The starting design was a 126-residue nanobody (VHH) directed against the C-terminal domain of a TetR family transcriptional regulator from Streptomyces. It had no well-defined position on this target. All structures and binding outcomes described here were computed, and none was measured.

Target sequence: MDMIGDNLCRPGFRGCGFLNAAAEYPDPTHRVRVRIAEHRRWFHGVLRAVVRDAGHPDPERVARTLVVLRDGAMVGGYLDDPRAIRATLREAAENLLTS

Starting nanobody: QVQLVESGGGLVQAGGSLRLSCAVSGRTFLIIGMGWFRQAPGKEREFVATITWVKDDTLYADSVKGRFTISRDTAKNMVFLQMNSLKIEDTALYYCAVMILLEPTRYMYPDSVSYWGQGTQVTVSS

Backbone model:
């Protein structure tokens, strides 16, 4: 069961453990860092498929943008108001997908 | 908002098969995962199966592995659960669940579910 990567980010955008783990393990070959990278590749792949099926002409670039937005939202949820950040992320993602 | 409507439940004899369906409607952009949970009387809701938007990216509870198959039709925003070799202990209310972009996990926990269906009853008799 692939639980370590899945448990690093808490639901509801109240923080993301992989940012803290990356700070504690700066070596990108460390087991924790490898798991983080695997999770991020998986997430990017799922987003690319969603964007492609939605009909956008450049799903790779749109998926990368969604990852950036989501990373920012995870930090914002940790440092600020997670409810407001969740709403902002949803709005930004929807605008990106419909533009 | 997103709405989920389950169907296909019913009464079946042990060893039989059922196919559950869940239609997802409304604002369906950003669905990254779909799945099924179940709840037997007096028990907590438990994970059954999940599939991501990526074909064949599936995960099953050990208790149903080899007997249940999750699949999806992305054009129609539907998810299915084929249940074979049903046992009395599979008796439960089965819930459809979706996870959208806002949840950062592949493994679908109850807390990571964005929208729930109302459930469809599966009853397995001897």
């Amino acid at each position: 069961m692939d639980m370590i990567g899945d448990n690093l980010c808490r639901p509801g955008f109240r923080g993301c453990g992989f940012l803290n783990a990356a700070a504690e393990y700066p070596d990108p070959t460390h087991r924790v860092r490898v798991r983080i990278a695997e999770h991020r590749r998986w997430f990017h792949g799922v987003l690319r498929a969603v964007v492609r099926d939605a009909g956008h002409p450049d799903p790779e670039r749109v998926a990368r943008t969604l990852v950036v937005l989501r990373d920012g939202a995870m930090v914002g949820g940790y440092l600020d108001d997670p409810r407001a950040i969740r709403a902002t992320l949803r709005e930004a993602a929807e605008n990106l997908l419909t533009s | 908002q997103v709405q989920l409507v389950e169907s296909g439940g019913g009464l079946v004899q042990a060893g039989g098969s059922l196919r559950l369906s869940c239609a997802v409607s409304g604002r369906t952009f950003l669905i990254i995962g779909m799945g099924w949970f179940r709840q037997a009387p007096g028990k907590e809701r438990e994970f059954v199966a999940t599939i991501t938007w990526v074909k064949d990216d599936t995960l099953y509870a050990d208790s149903v592995k080899g007997r249940f198959t999750i699949s999806r039709d992305t054009a129609k925003n539907m998810v299915f659960l084929q249940m074979n070799s049903l046992k009395i202990e599979d008796t439960a209310l089965y819930y459809c669940a979706v996870m959208i972009l806002l949840e950062p996990t592949r493994y679908m926990y109850p807390d990571s579910v964005s929208y729930w269906g109302q459930g469809t009853q599966v009853t397995v008799s001897s």

Residues are numbered sequentially along each chain rather than by an antibody scheme. Every mutation was made in the nanobody, and each variant was compared with the parent sequence, the best design up to that point.

## Variant 1: E103->L, Y107->H

Binding was evaluated for E103->L with Y107->H, which together were predicted to hurt it. Both lay in CDR3, where they removed a charge and shortened an aromatic side chain. Neither parent nor variant docked reliably, so contacts could not explain the decline.

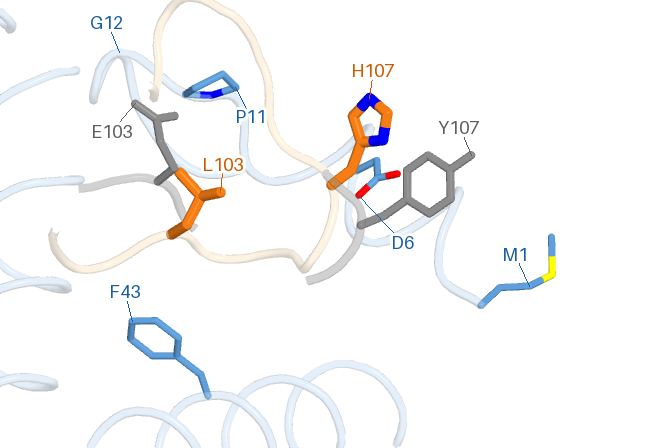
E103->L and Y107->H with target M1, D6, P11, G12 and F43; in the close-ups, old side chains are gray, new ones orange and target residues blue. Only one of the repeated predictions is pictured each time, with dashes for its possible hydrogen bonds; the text follows the consensus of the predictions, so the two can differ.

## Variant 2: E103->L, D111->S

Carrying E103->L and D111->S, the binder was impaired in predicted binding. Removing these two acidic groups from CDR3 left its placement unresolved, and the starting design remained the parent.

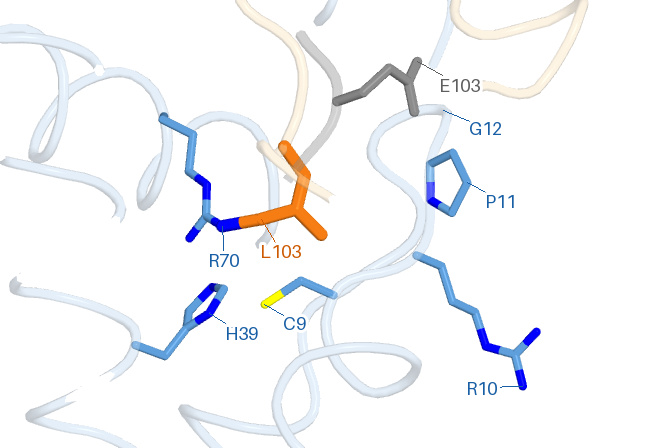
E103->L with target C9, R10, P11, G12, H39 and R70.

## Variant 3: L101->W, P104->A, D111->S

Once the binder acquired L101->W, P104->A and D111->S in CDR3, the complex was expected to be far more stable. A defined binding mode emerged. W101 settled among target L47, L66, L89 and A93, a hydrophobic pocket suited to a broad indole ring. A104 lay against target F43 and made a backbone hydrogen bond to target R70, while S111 hydrogen-bonded to target R10.

Alanine allows backbone shapes that proline forbids, which may have helped the loop fit, but the gain belonged to the three mutations jointly. All were carried forward.

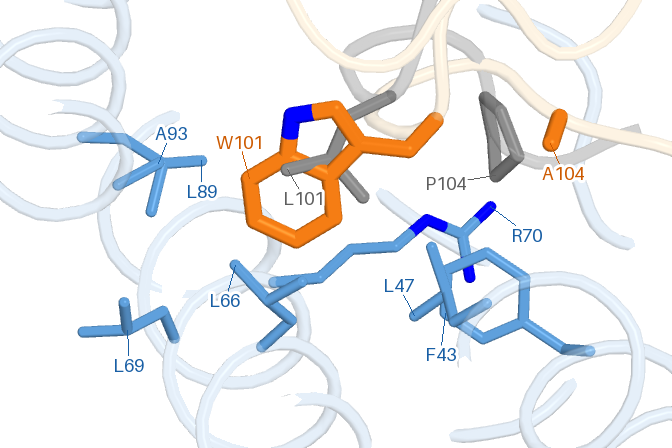
L101->W and P104->A with target F43, L47, L66, R70, L89 and A93.

## Variant 4: R106->T, Y107->I, Y115->R

The CDR3 combination R106->T, Y107->I and Y115->R hurt predicted binding. R106 had formed a salt bridge with target D2 and leaned on target W42, Y107 had rested against target D2, and both had backbone hydrogen bonds to target D6. Y115 had only grazed target R86.

None of the replacements kept a steady contact. The nanobody shifted, gaining contacts at target H39 but drawing W101 and L102 away from target L89.

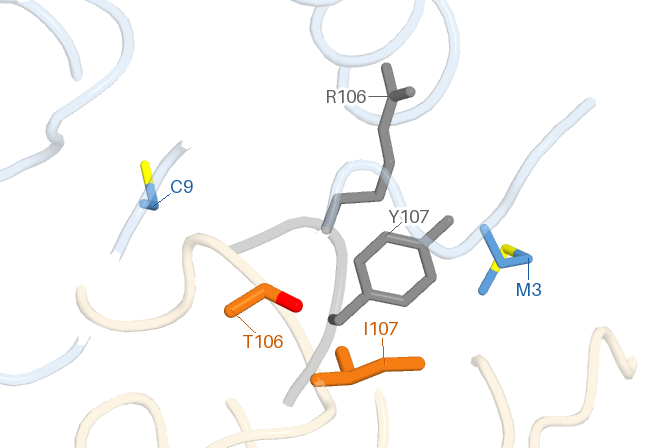
R106->T and Y107->I with target M3 and C9, the old binder laid onto the new pose.

## Variant 5: W101->K

With W101->K, the binder was severely impaired in modelled binding and no longer docked reliably. Lysine offered a narrow, charged chain where tryptophan had covered target L47, L66, L89 and A93. Lost packing and the cost of burying a charge were both plausible causes.

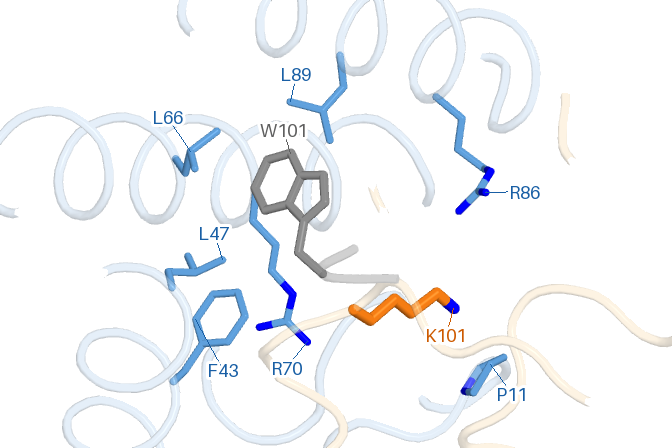
W101->K with target F43, L47, L66, R70 and L89, the variant laid onto the earlier design's pose.

## Variant 6: F29->R

Given F29->R in CDR1, the complex was predicted to be more stable. Phenylalanine had lain against target A93 and E94. Arginine kept the contact with E94 and added a salt bridge to it, apparently a better match for this acidic spot on the helix. Binder R27 also reached target E94, and binder L102 met target R90. This variant became the parent sequence.

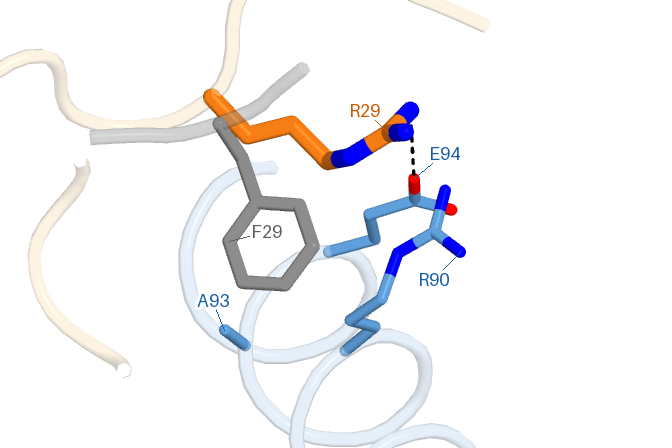
F29->R with target R90, A93 and E94.

## Variant 7: A104->Y, S112->W, S114->K

When A104->Y, S112->W and S114->K were evaluated together, predicted binding fell sharply and the defined pose disappeared. A104 had fitted against target F43, its backbone bonded to target R70, whereas S112 and S114 had merely brushed target P11 and R86. The large rings may have crowded the interface, and lysine may have been repelled by R86, but these effects were not separated.

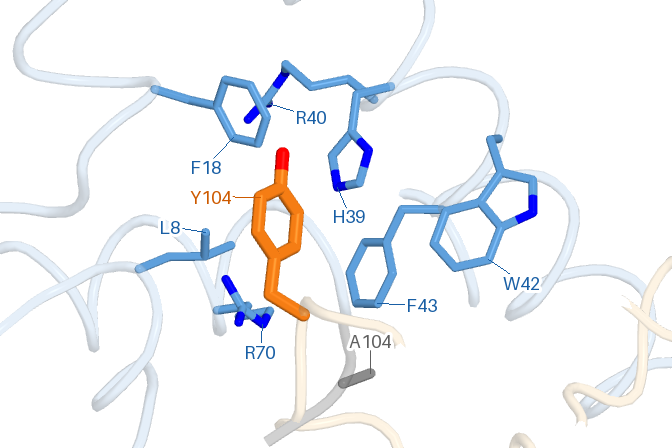
A104->Y with target F18, H39, W42, F43 and R70.

## Variant 8: W101->T, T105->F, Y109->V

Bearing W101->T, T105->F and Y109->V, the binder was greatly impaired in predicted binding and lacked a settled position. In the parent, W101 had filled its pocket and bonded through its backbone to target R70, T105 had touched target D6, and Y109 had covered target M3. Threonine was probably too small for the pocket, although either other mutation could have contributed.

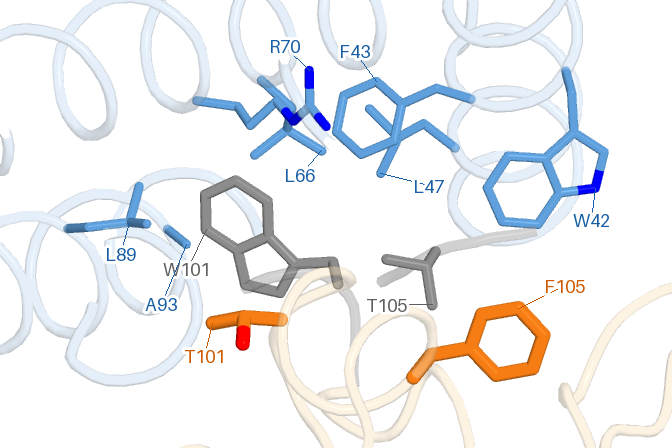
W101->T and T105->F with target W42, F43, L47, L66, R70, L89 and A93.

## Variant 9: S114->D

After S114->D, the complex was expected to be less stable. Serine had scarcely reached target R86, and aspartate formed a salt bridge with it. Binder E103 also gained a hydrogen bond to the backbone of target G12. However, L30 left target L66, L102 left target R90, and A104 lost its backbone bond to target R70. The new ion pair seemingly did not repay these losses elsewhere.

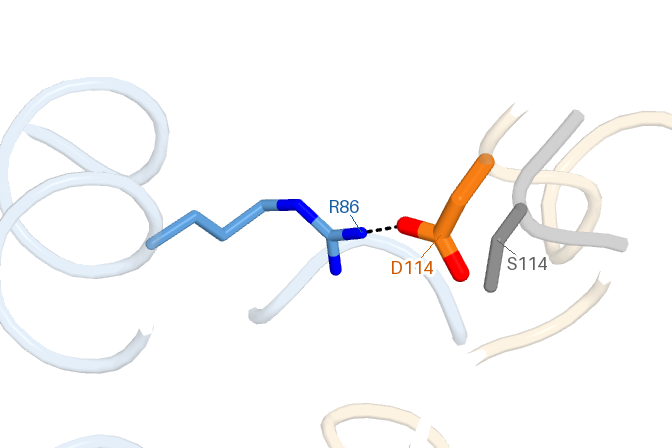
S114->D with target R86.

## Variant 10: L30->I, E103->R, S112->V

Evaluated as a set, L30->I, E103->R and S112->V badly hurt computed binding and left no reliable pose. L30 in CDR1 had nestled against target V50, L66 and L97. E103 had contacted target P11 and paired with target R86, while S112 had been marginal. Reversing the charge opposite R86 was a plausible cause, as was the altered branching at position 30.

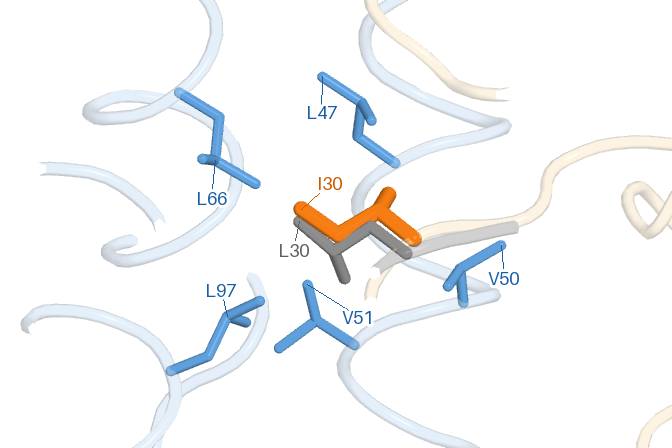
L30->I with target L47, V50, V51, L66 and L97.

## Variant 11: W101->F, R106->P

Carrying W101->F and R106->P, the binder was predicted to bind far less well, and its placement became uncertain. Phenylalanine preserved an aromatic ring but offered the pocket less surface. Proline removed the long side chain that had lain on target W42 and constrained the CDR3 backbone. The pairing left open whether phenylalanine alone would be tolerated.

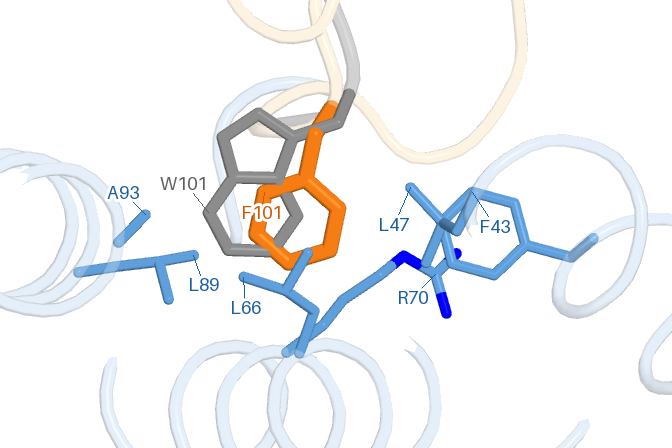
W101->F with target F43, L47, L66, R70, L89 and A93.

## Variant 12: E103->L, S111->V

With E103->L and S111->V in place, the modelled complex was much less stable and had no clear geometry. Leucine could not reproduce the salt bridge from E103 to target R86. Valine removed the hydroxyl of S111, which in this parent only skimmed target P11. Both changes put nonpolar groups near a charged part of the target, a possible shared drawback.

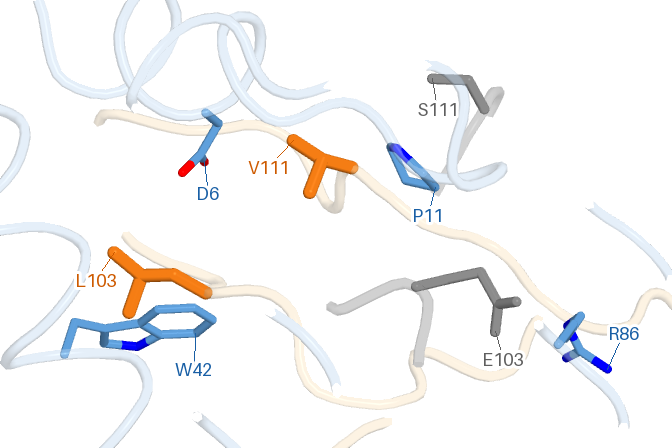
E103->L and S111->V with target D6, P11, W42 and R86, the variant laid onto the earlier design's pose.

## Variant 13: Y109->I, S114->E

Binding was assessed for Y109->I with S114->E, a pair predicted to hurt it severely. No dependable pose remained. Isoleucine replaced the ring that had covered target M3, and glutamate added an acid near target R86, as aspartate had earlier. Either could have been responsible.

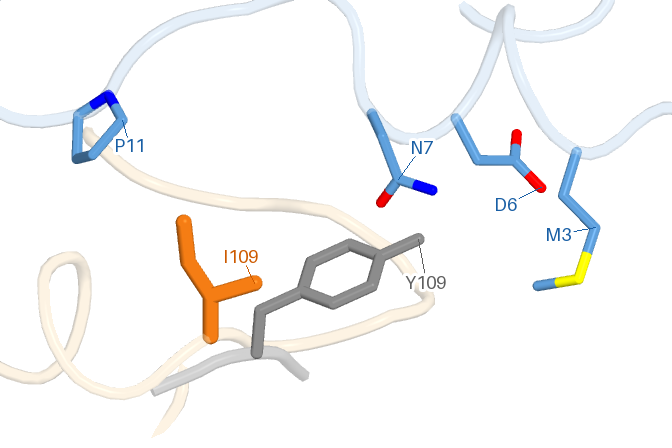
Y109->I with target M3, D6, N7 and P11.

## Variant 14: L102->I, S112->T

Carrying L102->I and S112->T in CDR3, the binder was improved in predicted binding. L102 had contacted target F13, R86, L89 and R90. Isoleucine exchanged F13 for P11, kept the others and added a backbone hydrogen bond to target R70. T112 rested against target N7, where serine had only brushed target P11.

Binder Y109 and S111 also engaged target N7, and Y115 hydrogen-bonded to target R86. Both new residues branch at the beta carbon and may have steadied the loop, though neither could be credited alone. The pair entered the parent sequence.

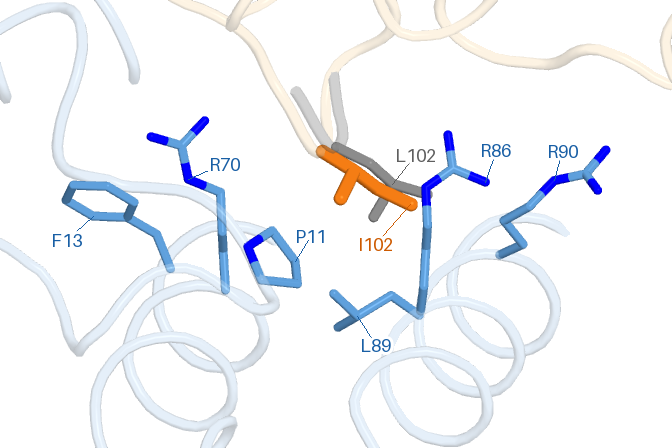
L102->I with target P11, F13, R70, R86, L89 and R90.

## Variant 15: I32->L, E103->Y

On acquiring I32->L and E103->Y, the binder was expected to form a less stable complex. In CDR1, L32 extended its contacts from target V46 to F43, L47 and V50. Y103 lay against target R10, P11 and M74 but gave up the salt bridge to target R86.

The nanobody shifted, bringing CDR2 onto target W42 and V46, while L30 lost target V50 and W101 lost its backbone bond to target R70. Broader packing apparently did not compensate.

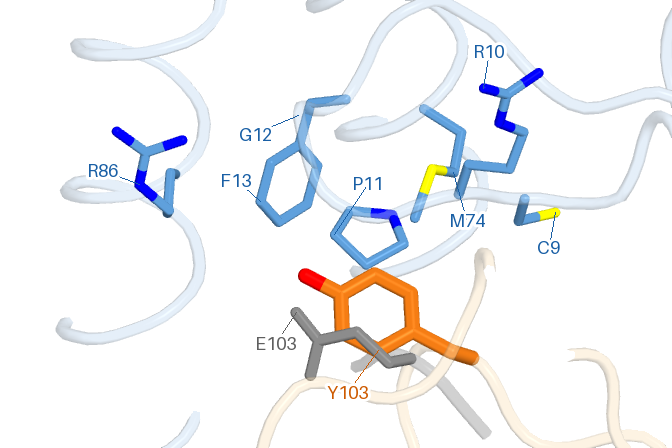
E103->Y with target R10, P11, F13, M74 and R86.

## Variant 16: Y109->L

The single mutation Y109->L greatly hurt predicted binding. Tyrosine had spanned target M3, D6 and N7, whereas leucine reached only N7. Binder L30 also lost target V50, and binder R27 came close to the like-charged target R90. A broad ring with a polar tip seemed better suited to this partly polar helix face, consistent with the earlier valine and isoleucine variants.

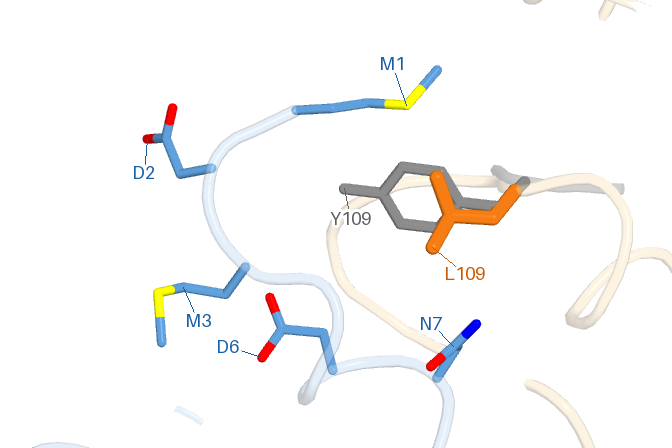
Y109->L with target M1, D2, M3, D6 and N7.

## Variant 17: Y115->A

With Y115->A, the binder was strongly impaired in modelled binding. Tyrosine had hydrogen-bonded to target R86, and alanine made no lasting contact. L30 also slipped from target V50, and S111 lost its hydrogen bond to target N7. These distant losses suggested that Y115 helped position the binder as a whole.

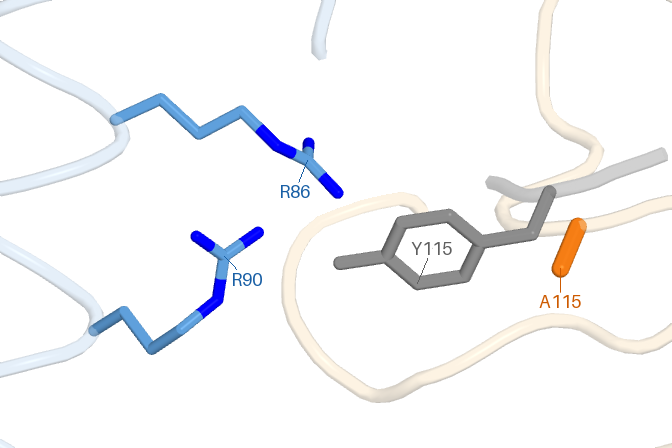
Y115->A with target R86 and R90.

## Variant 18: R29->S, L30->F

Given R29->S and L30->F in CDR1, the complex was predicted to be far less stable. Serine forfeited the salt bridge to target E94 and kept only a glancing contact with E94 and L97. F30 retained target V50 and L97 and traded V51 for L66 and A93. Meanwhile, binder R27 approached the positive target R90, and W101 lost its backbone bond to target R70. The missing ion pair probably mattered, but the bulkier ring may have too.

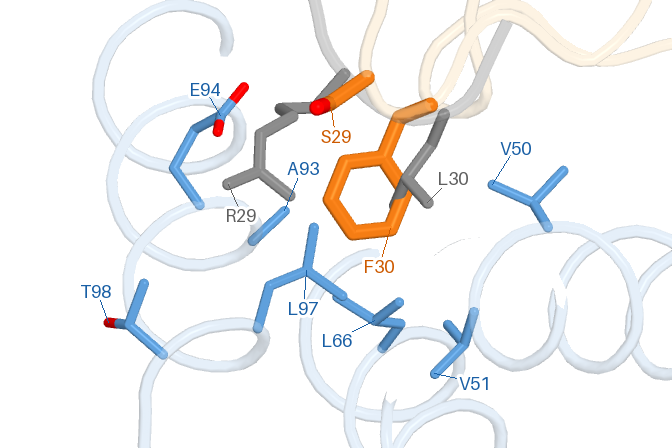
R29->S and L30->F with target V50, V51, L66, A93, E94 and L97.

## Variant 19: S111->D

Binding was evaluated for S111->D, a return to the starting residue, which was predicted to hurt it. Serine had hydrogen-bonded to target N7 and, through its backbone, to target R10. Aspartate replaced these bonds with a salt bridge to R10. W101 lost its backbone bond to target R70, I102 left target P11, and Y109 left target N7. The neutral hydroxyl apparently supported the surrounding contacts better in this loop.

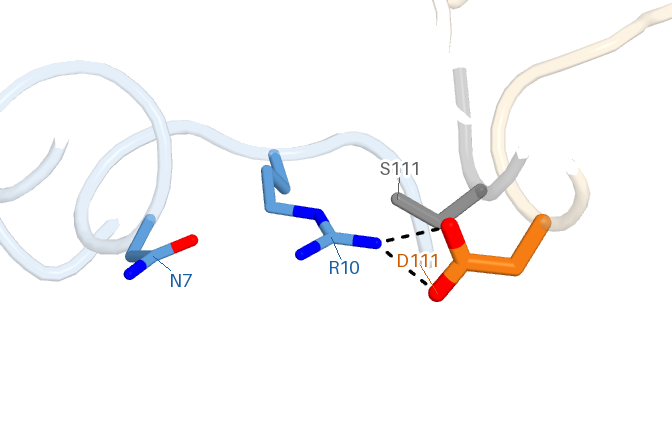
S111->D with target N7 and R10.

## What the target favors

Variant 14 was the best design overall, carrying F29->R, L101->W, L102->I, P104->A, D111->S and S112->T. Its predicted binding was far better than that of the start, although the interface was modelled with only moderate confidence.

Final nanobody: QVQLVESGGGLVQAGGSLRLSCAVSGRTRLIIGMGWFRQAPGKEREFVATITWVKDDTLYADSVKGRFTISRDTAKNMVFLQMNSLKIEDTALYYCAVMIWIEATRYMYPSTVSYWGQGTQVTVSS

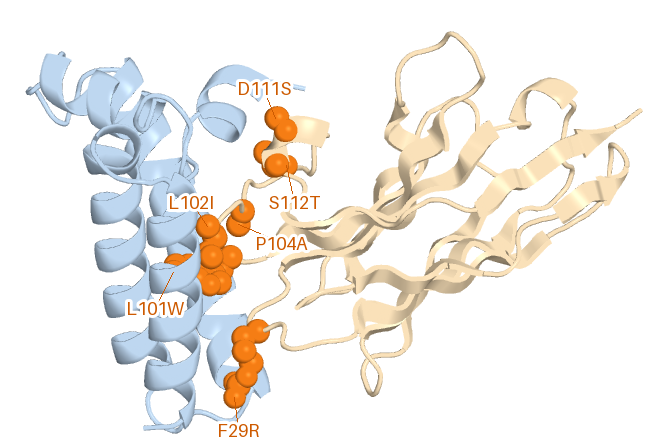
The final complex, with the target pale blue, the binder pale orange and side chains that differ from the start as orange spheres.

The predictions favored a hydrophobic center, with binder W101 among target L47, L66, L89 and A93. Beside it, I102 and a small A104 supplied further packing, and all three bonded through their backbones to target R70. Binder L30, I32 and V54 extended the nonpolar surface across target V46, A49, V50, V51 and L97.

Around this center, the predictions favored arginine at binder position 29 opposite target E94, and glutamate at 103 and tyrosine at 115 opposite target R86. The target's N-terminal helix was best served by tyrosine at 109, with small hydroxyl-bearing residues at 111 and 112 near target N7.

The changes to avoid, by these predictions, were lysine at 101, leucine at 109, alanine at 115 and aspartate at 111 or 114. Every other replacement of W101, E103 or Y109 also fared worse, though only in combination with further mutations. A new salt bridge accompanied better predicted binding when the rest of the interface held, and worse when it displaced existing packing and backbone bonds to target R70.